The binder covered a surface near the N-terminus of a Flavobacteriaceae toxin, where an exposed strand and an acidic helical turn adjoined a hydrophobic patch between helices. It was a nanobody, numbered here sequentially along its chain, as is the target. All structures and outcomes came from prediction, and binding was never measured.

Target sequence: MAFYELSEQAEIDIAELYQYGIETFGLSQAQIYLIRLHEQFENLTENPEIGRDASIFSPDLLRYSYKTHAIFFKKSSNGILIVRVLGQKMDFKNKF

Starting nanobody: QVQLQESGGGLVQPGGSLRLSCAASGLSVSLYQASWYRQAPGKERELVATTSISGLFSQYADSVKGRFTISRDNAKNTVSLQMNSLKPEDTAVYYCNLERHTPSSYENYWGQGTQVTVSS

The first candidate changed two residues in the binder's CDR2 loop, Ser54 to Asn and Phe57 to Trp. Ser54 grazed target Glu11, while Phe57 nestled among target Tyr4, Leu6, Ile14, His38 and Phe41. The candidate came out far behind in the prediction, with no reliable pose. Tryptophan may have overfilled the pocket, although the asparagine could also have contributed.

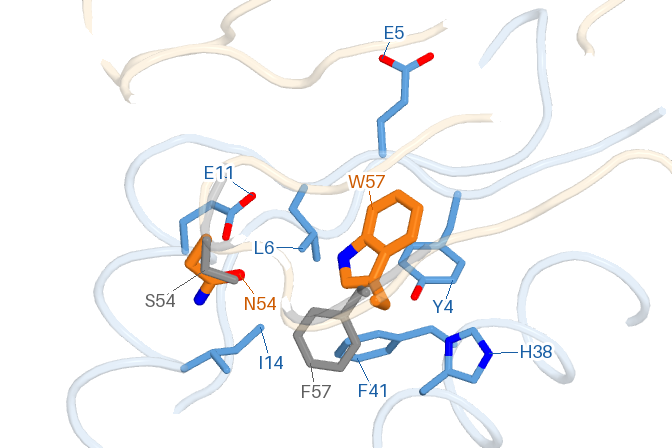
Phe57 to Trp and Ser54 to Asn, overlaid on the earlier pose near target Leu6, Glu11 and Phe41, with old side chains gray, new ones orange and target residues blue. Throughout, dashed lines are the polar contacts of just the one model drawn; the text counts only contacts that most of the models share.

Next came Ser52 to Ile in CDR2, where serine brushed target Leu6 and Glu11. This was predicted to be strongly deleterious, and the binder could not be placed with confidence. The site probably lacked room for a branched side chain.

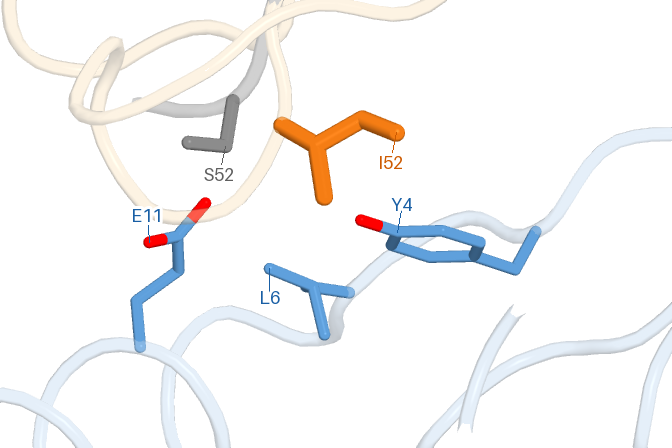
Ser52 to Ile, overlaid on the earlier pose beside target Tyr4, Leu6 and Glu11.

Gln59 to Met in CDR2 was paired with His101 to Leu in CDR3. Gln59 lay against target Phe3 and Tyr4, hydrogen-bonding to the latter's backbone. His101 hydrogen-bonded to target Glu5, rested on Ser7 and Leu81, and made a backbone-to-backbone bond with Glu8. By the model, the pair was far less likely to bind and had no dependable pose. Neither new side chain could reproduce its predecessor's hydrogen bond, and either loss might have mattered.

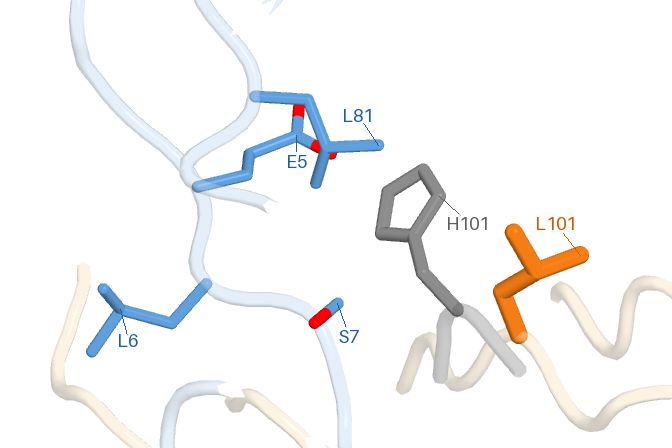
His101 to Leu, overlaid on the earlier pose near target Glu5, Ser7 and Leu81.

Glu99 to Lys altered a CDR3 residue whose negative charge sat close to target Glu5. The candidate came out ahead in the prediction and became the running best. Lys99 formed a salt bridge with Glu5, so the gain probably came from turning repulsion into attraction.

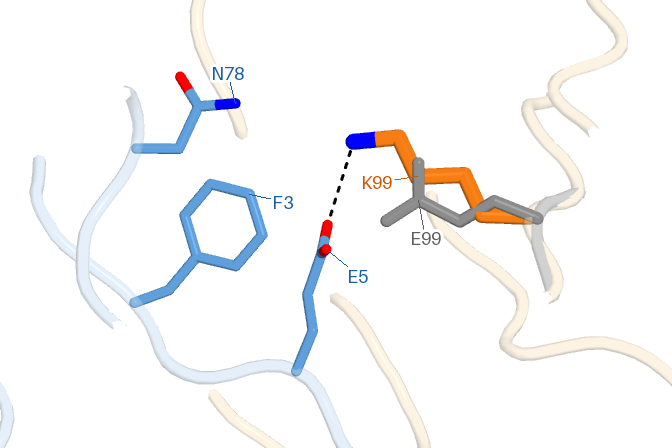
Glu99 to Lys beside target Phe3, Glu5 and Asn78.

Ser58 to Gln in CDR2 accompanied Thr102 to Ser in CDR3; the old residues skimmed target His38 and Glu8, respectively. The result was expected to be a stronger binder, and both substitutions were kept. Their contacts stayed marginal, and binder Phe57 lost its packing on target Tyr4, which left the gain unexplained.

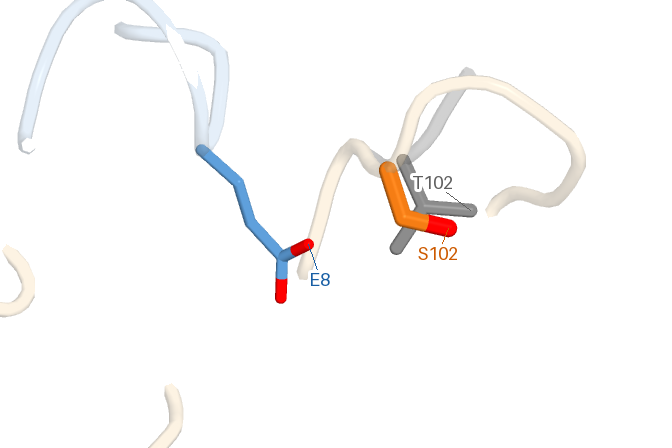
Thr102 to Ser next to target Glu8.

Gln59 to Met was then combined with His101 to Gln, again replacing the residues that hydrogen-bonded to the target's Tyr4 backbone and Glu5. This candidate fell far behind in the prediction and yielded no trustworthy pose. Suspicion fell on the recurring methionine, but histidine had been removed both times too.

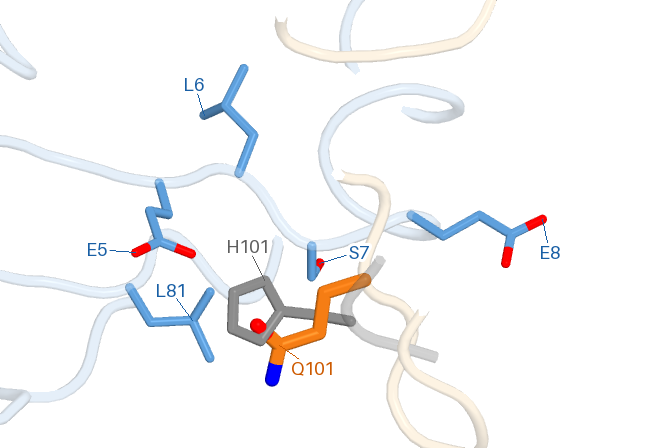
His101 to Gln near target Glu5, Ser7, Glu8 and Leu81.

Another candidate joined Ile53 to Gln in CDR2 with Pro103 to Asp in CDR3. Ile53 leaned on target Glu11 and bonded to it through its backbone, while Pro103 grazed target Glu8. The pair was predicted to be beneficial and entered the running best. Gln53 preserved both interactions, and Asp103 had no lasting target contact. A polar residue may have suited the glutamate better, but neither substitution was tested alone.

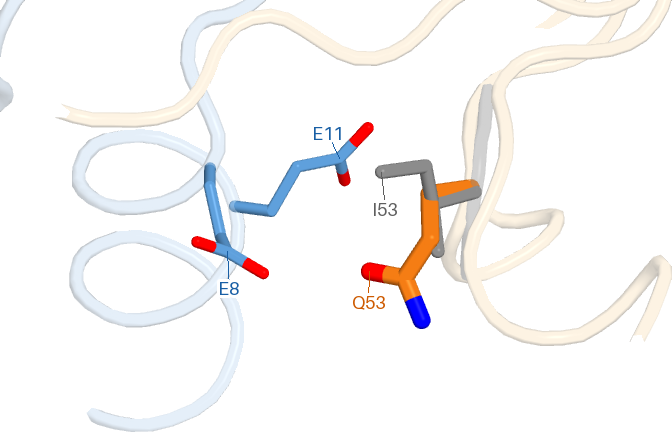
Ile53 to Gln beside target Glu8 and Glu11.

Leu56 to Met changed a CDR2 residue resting on target Tyr18 and Leu34. It was predicted to be neutral, and leucine stayed. Methionine reached the same partners, suggesting that either hydrophobic side chain could cover this patch.

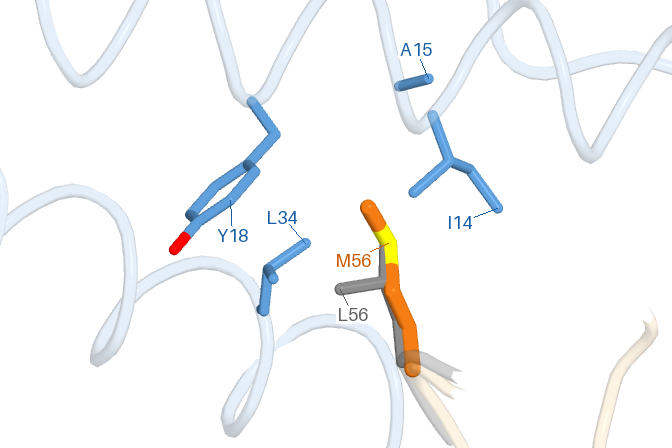
Leu56 to Met among target Ile14, Ala15, Tyr18 and Leu34.

Ser54 to Arg came with Ser102 to Gly. Ser54 by now hydrogen-bonded to target Glu11, and Ser102 only brushed target Glu8. The candidate came out level in the prediction and was not kept. Arg54 lay against target Glu11 and Ala15, perhaps trading the hydrogen bond for packing, while Gly102 remained peripheral.

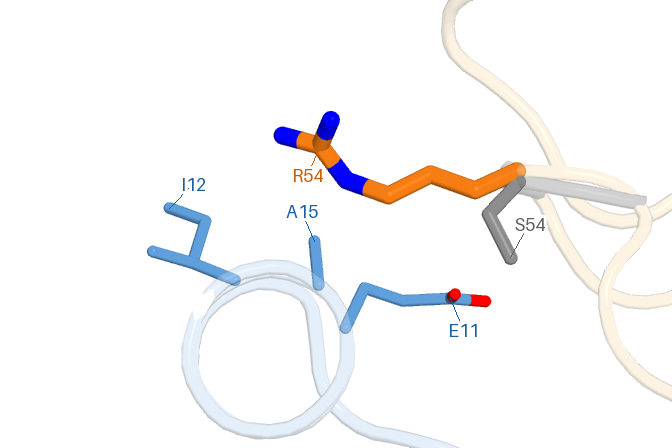
Ser54 to Arg near target Glu11, Ile12 and Ala15.

Ser52 to Arg revisited the serine beside target Leu6 and Glu11. A much weaker binder was expected. Arginine pressed against target Tyr4 and Leu6, and binder Glu46 picked up target Met1. However, binder Gln33 lost target Glu5, binder Leu47 lost Met1, and Ser54 lost its hydrogen bond. The added bulk apparently disturbed the surrounding fit.

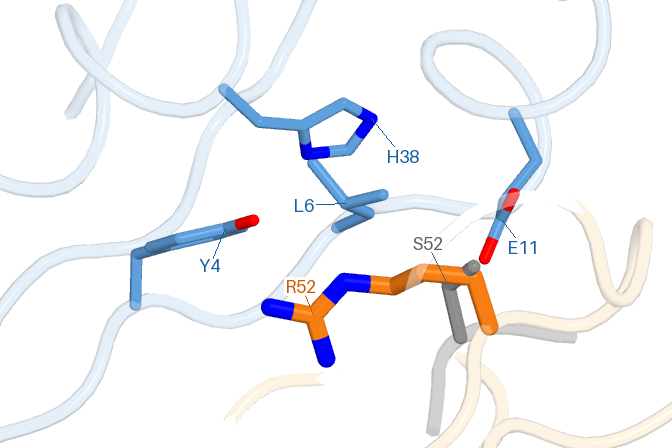
Ser52 to Arg among target Tyr4, Leu6, Glu11 and His38.

Ser54 to Arg was next paired with Leu56 to Gly, replacing the serine bonded to target Glu11 and the leucine covering target Tyr18 and Leu34. The model rated this candidate far less likely to bind and found no convincing pose. Since Arg54 had been tolerated earlier, the likelier cause was glycine, which removed hydrophobic cover and could loosen the loop.

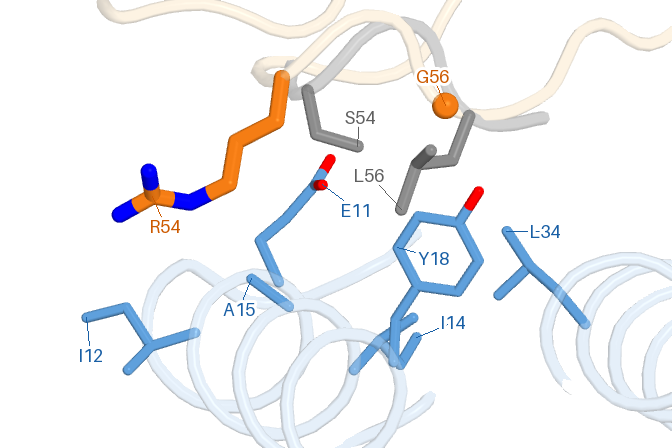
Ser54 to Arg and Leu56 to Gly, with target Glu11, Ala15, Tyr18 and Leu34.

Gln33 to Phe in CDR1 was tested with Ser102 to Thr. Gln33 rested on target Glu5, and Ser102 skimmed target Glu8. The candidate came out behind in the prediction. Phe33 still met Glu5 and Thr102 packed against Glu8, but binder His101 no longer packed on Glu5. The ring may have crowded that glutamate, though the threonine also undid part of an earlier favorable pair.

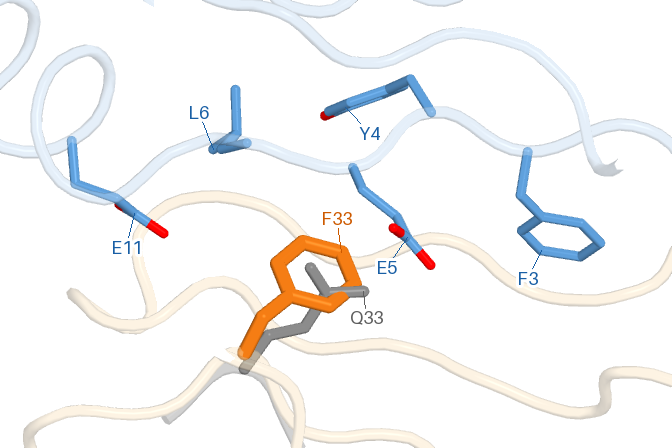
Gln33 to Phe near target Phe3, Tyr4, Glu5 and Leu6.

Ser52 to Tyr was combined with Phe57 to Leu. The serine bordered target Leu6 and Glu11; the phenylalanine touched target Leu6, Ile14, Leu34, His38 and Phe41. The pair was predicted to be deleterious. Tyr52 packed on target Tyr4 and Leu6 and bonded to the Tyr4 backbone, while binder Gln59 lost its own bond there. Leu57 no longer reached Leu6 or His38. New contacts elsewhere apparently did not compensate for the rearrangement and the emptier pocket.

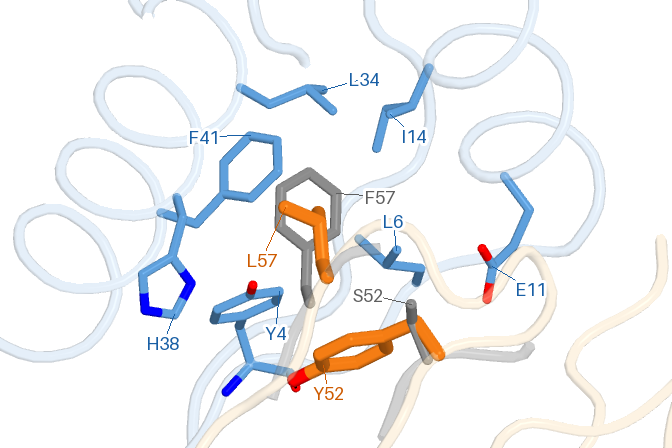
Ser52 to Tyr and Phe57 to Leu among target Tyr4, Leu6, Ile14, Leu34 and Phe41.

Gln33 to Lys and Ser102 to Arg placed positive charges where the old residues met target Glu5 and grazed Glu8. This candidate was expected to be a far weaker binder. Lys33 formed a salt bridge with Glu5, but binder Lys99 and His101 lost their bonds to it, and Arg102 stayed marginal. The new lysine may simply have competed for a glutamate that already had partners.

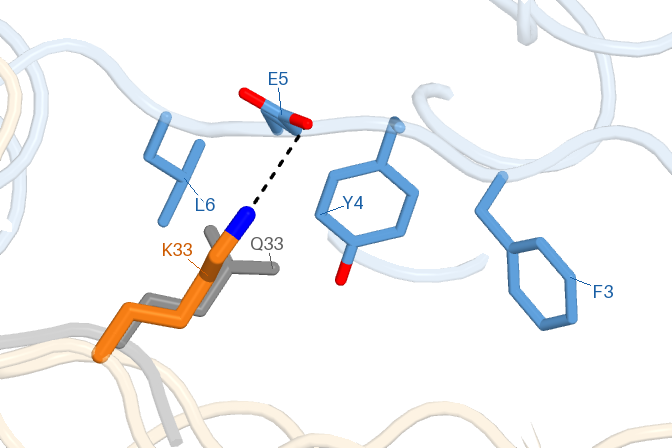
Gln33 to Lys beside target Tyr4, Glu5 and Leu6.

Ser52 to Leu and Phe57 to Tyr changed the serine near target Leu6 and the ring in the hydrophobic pocket. Together they were predicted to be strongly deleterious. Leu52 packed on Leu6, Tyr57 retained only target His38, and binder Gln33 shifted from target Glu5 to Leu6 and Glu11. Crowding at position 52 or a hydroxyl unsuited to the pocket could have unseated the ring.

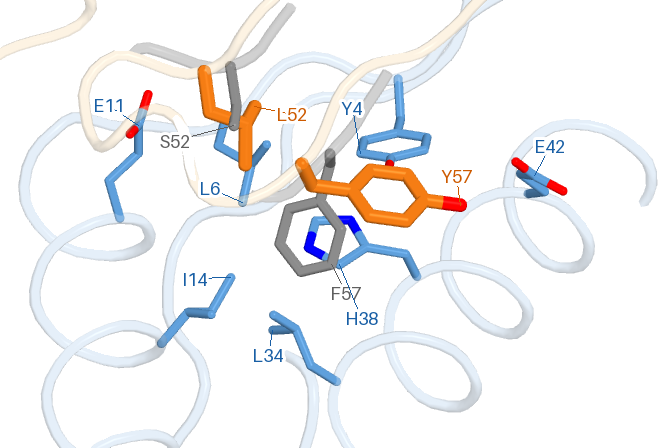
Ser52 to Leu and Phe57 to Tyr near target Leu6, Ile14, Leu34 and His38.

Ser54 to Arg was also tried alone, replacing the hydrogen-bond partner of target Glu11. By the model, binding was about as likely as before, and serine remained. Arginine again lay along target Glu11 and Ala15 without a salt bridge. Its neutrality strengthened the case against Gly56 in the earlier pair.

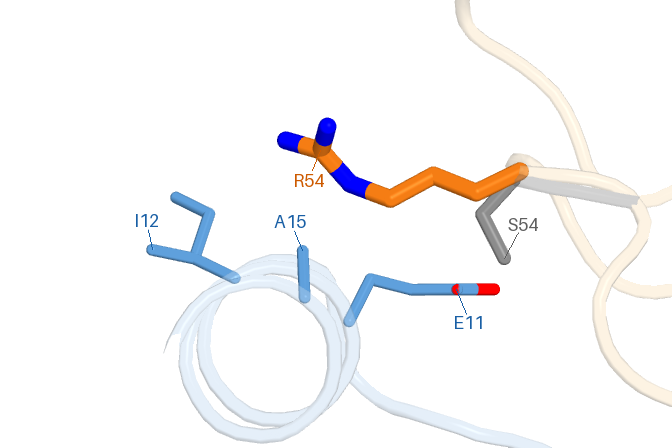
Ser54 to Arg alongside target Glu11, Ile12 and Ala15.

Phe57 to Val was coupled with Arg100 to Trp, exchanging the pocket-filling ring and a CDR3 residue salt-bridged to target Glu8. The prediction put this candidate far behind. Val57 only brushed target Tyr4 and Leu6, and Trp100 lay against Glu8 with no charge to offer. Both losses plausibly contributed.

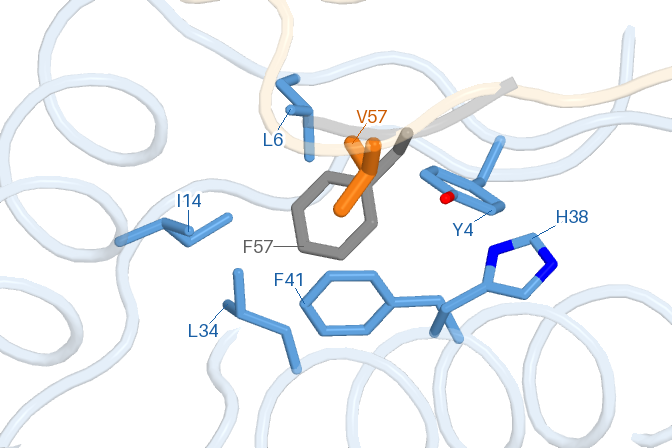
Phe57 to Val among target Tyr4, Leu6, Ile14, His38 and Phe41.

His101 to Tyr replaced the residue engaging target Glu5, Ser7, Glu8 and Leu81. The substitution was predicted to be neutral and was not retained. Tyrosine reproduced every contact, including the hydrogen bond to Glu5, suggesting that either polar aromatic ring could serve.

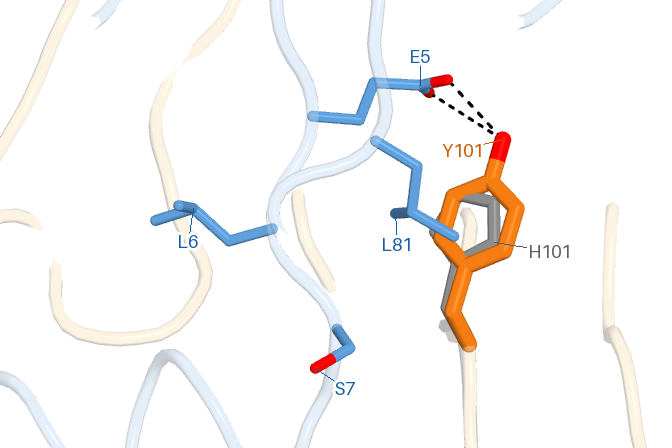
His101 to Tyr beside target Glu5, Ser7 and Leu81.

Phe57 to Asp and Gln59 to Met replaced the ring in the pocket and the glutamine bonded to the target's Tyr4 backbone. The candidate was far less likely to bind, by the model. The nanobody adopted a different pose, with both new residues on target Ile56 and Met59 also touching the target's own Phe57 and Lys93. A charge in the hydrophobic pocket, together with the lost hydrogen bond, probably disfavored the original site.

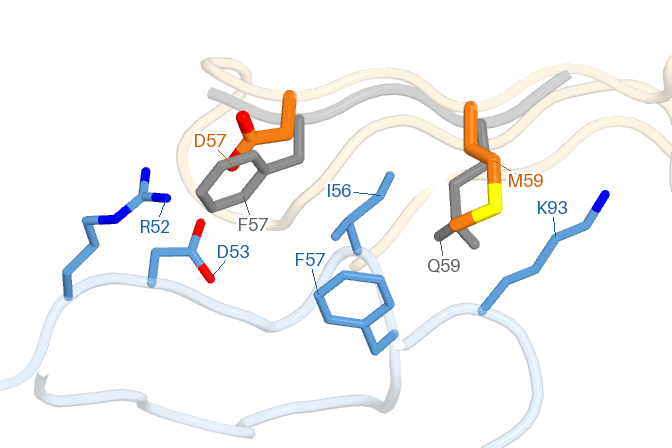
Phe57 to Asp and Gln59 to Met near target Ile56, Phe57 and Lys93, with the old binder overlaid on the new pose.

The overall best carried Ile53 to Gln, Ser58 to Gln, Glu99 to Lys, Thr102 to Ser and Pro103 to Asp. It came out far ahead of the starting nanobody in the prediction, with a confidently modelled interface.

Final nanobody: QVQLQESGGGLVQPGGSLRLSCAASGLSVSLYQASWYRQAPGKERELVATTSQSGLFQQYADSVKGRFTISRDNAKNTVSLQMNSLKPEDTAVYYCNLKRHSDSSYENYWGQGTQVTVSS

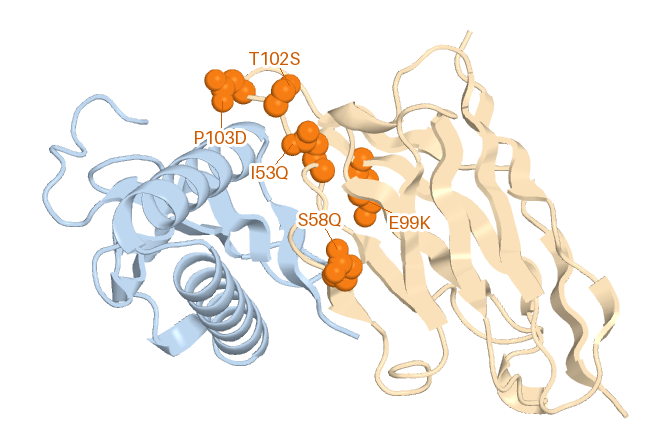
The final complex, with the target pale blue, the binder pale orange and substituted side chains as orange spheres.

Against this target, the predictions favored a binder with hydrophobic anchors in CDR2: Phe57 in the pocket lined by target Leu6, Ile14, Leu34, His38 and Phe41, and leucine or methionine at position 56 over target Tyr18 and Leu34. Along the target's strand, framework Leu47 covered Met1 and Phe3, and binder Gln59 bonded to the Tyr4 backbone. The acidic stretch called for complementary partners: binder Lys99 and histidine or tyrosine at 101 for target Glu5, and binder Arg100 for target Glu8. Target Glu11 was met by the backbone of binder Gln53 and by Ser54, where arginine was also tolerated.

The predictions argued against a negative charge at binder position 99 and anything larger than serine at 52. Replacing binder Gln33, Phe57 or Gln59, or stripping Leu56 to glycine, also fared poorly, although these substitutions were only ever seen in pairs.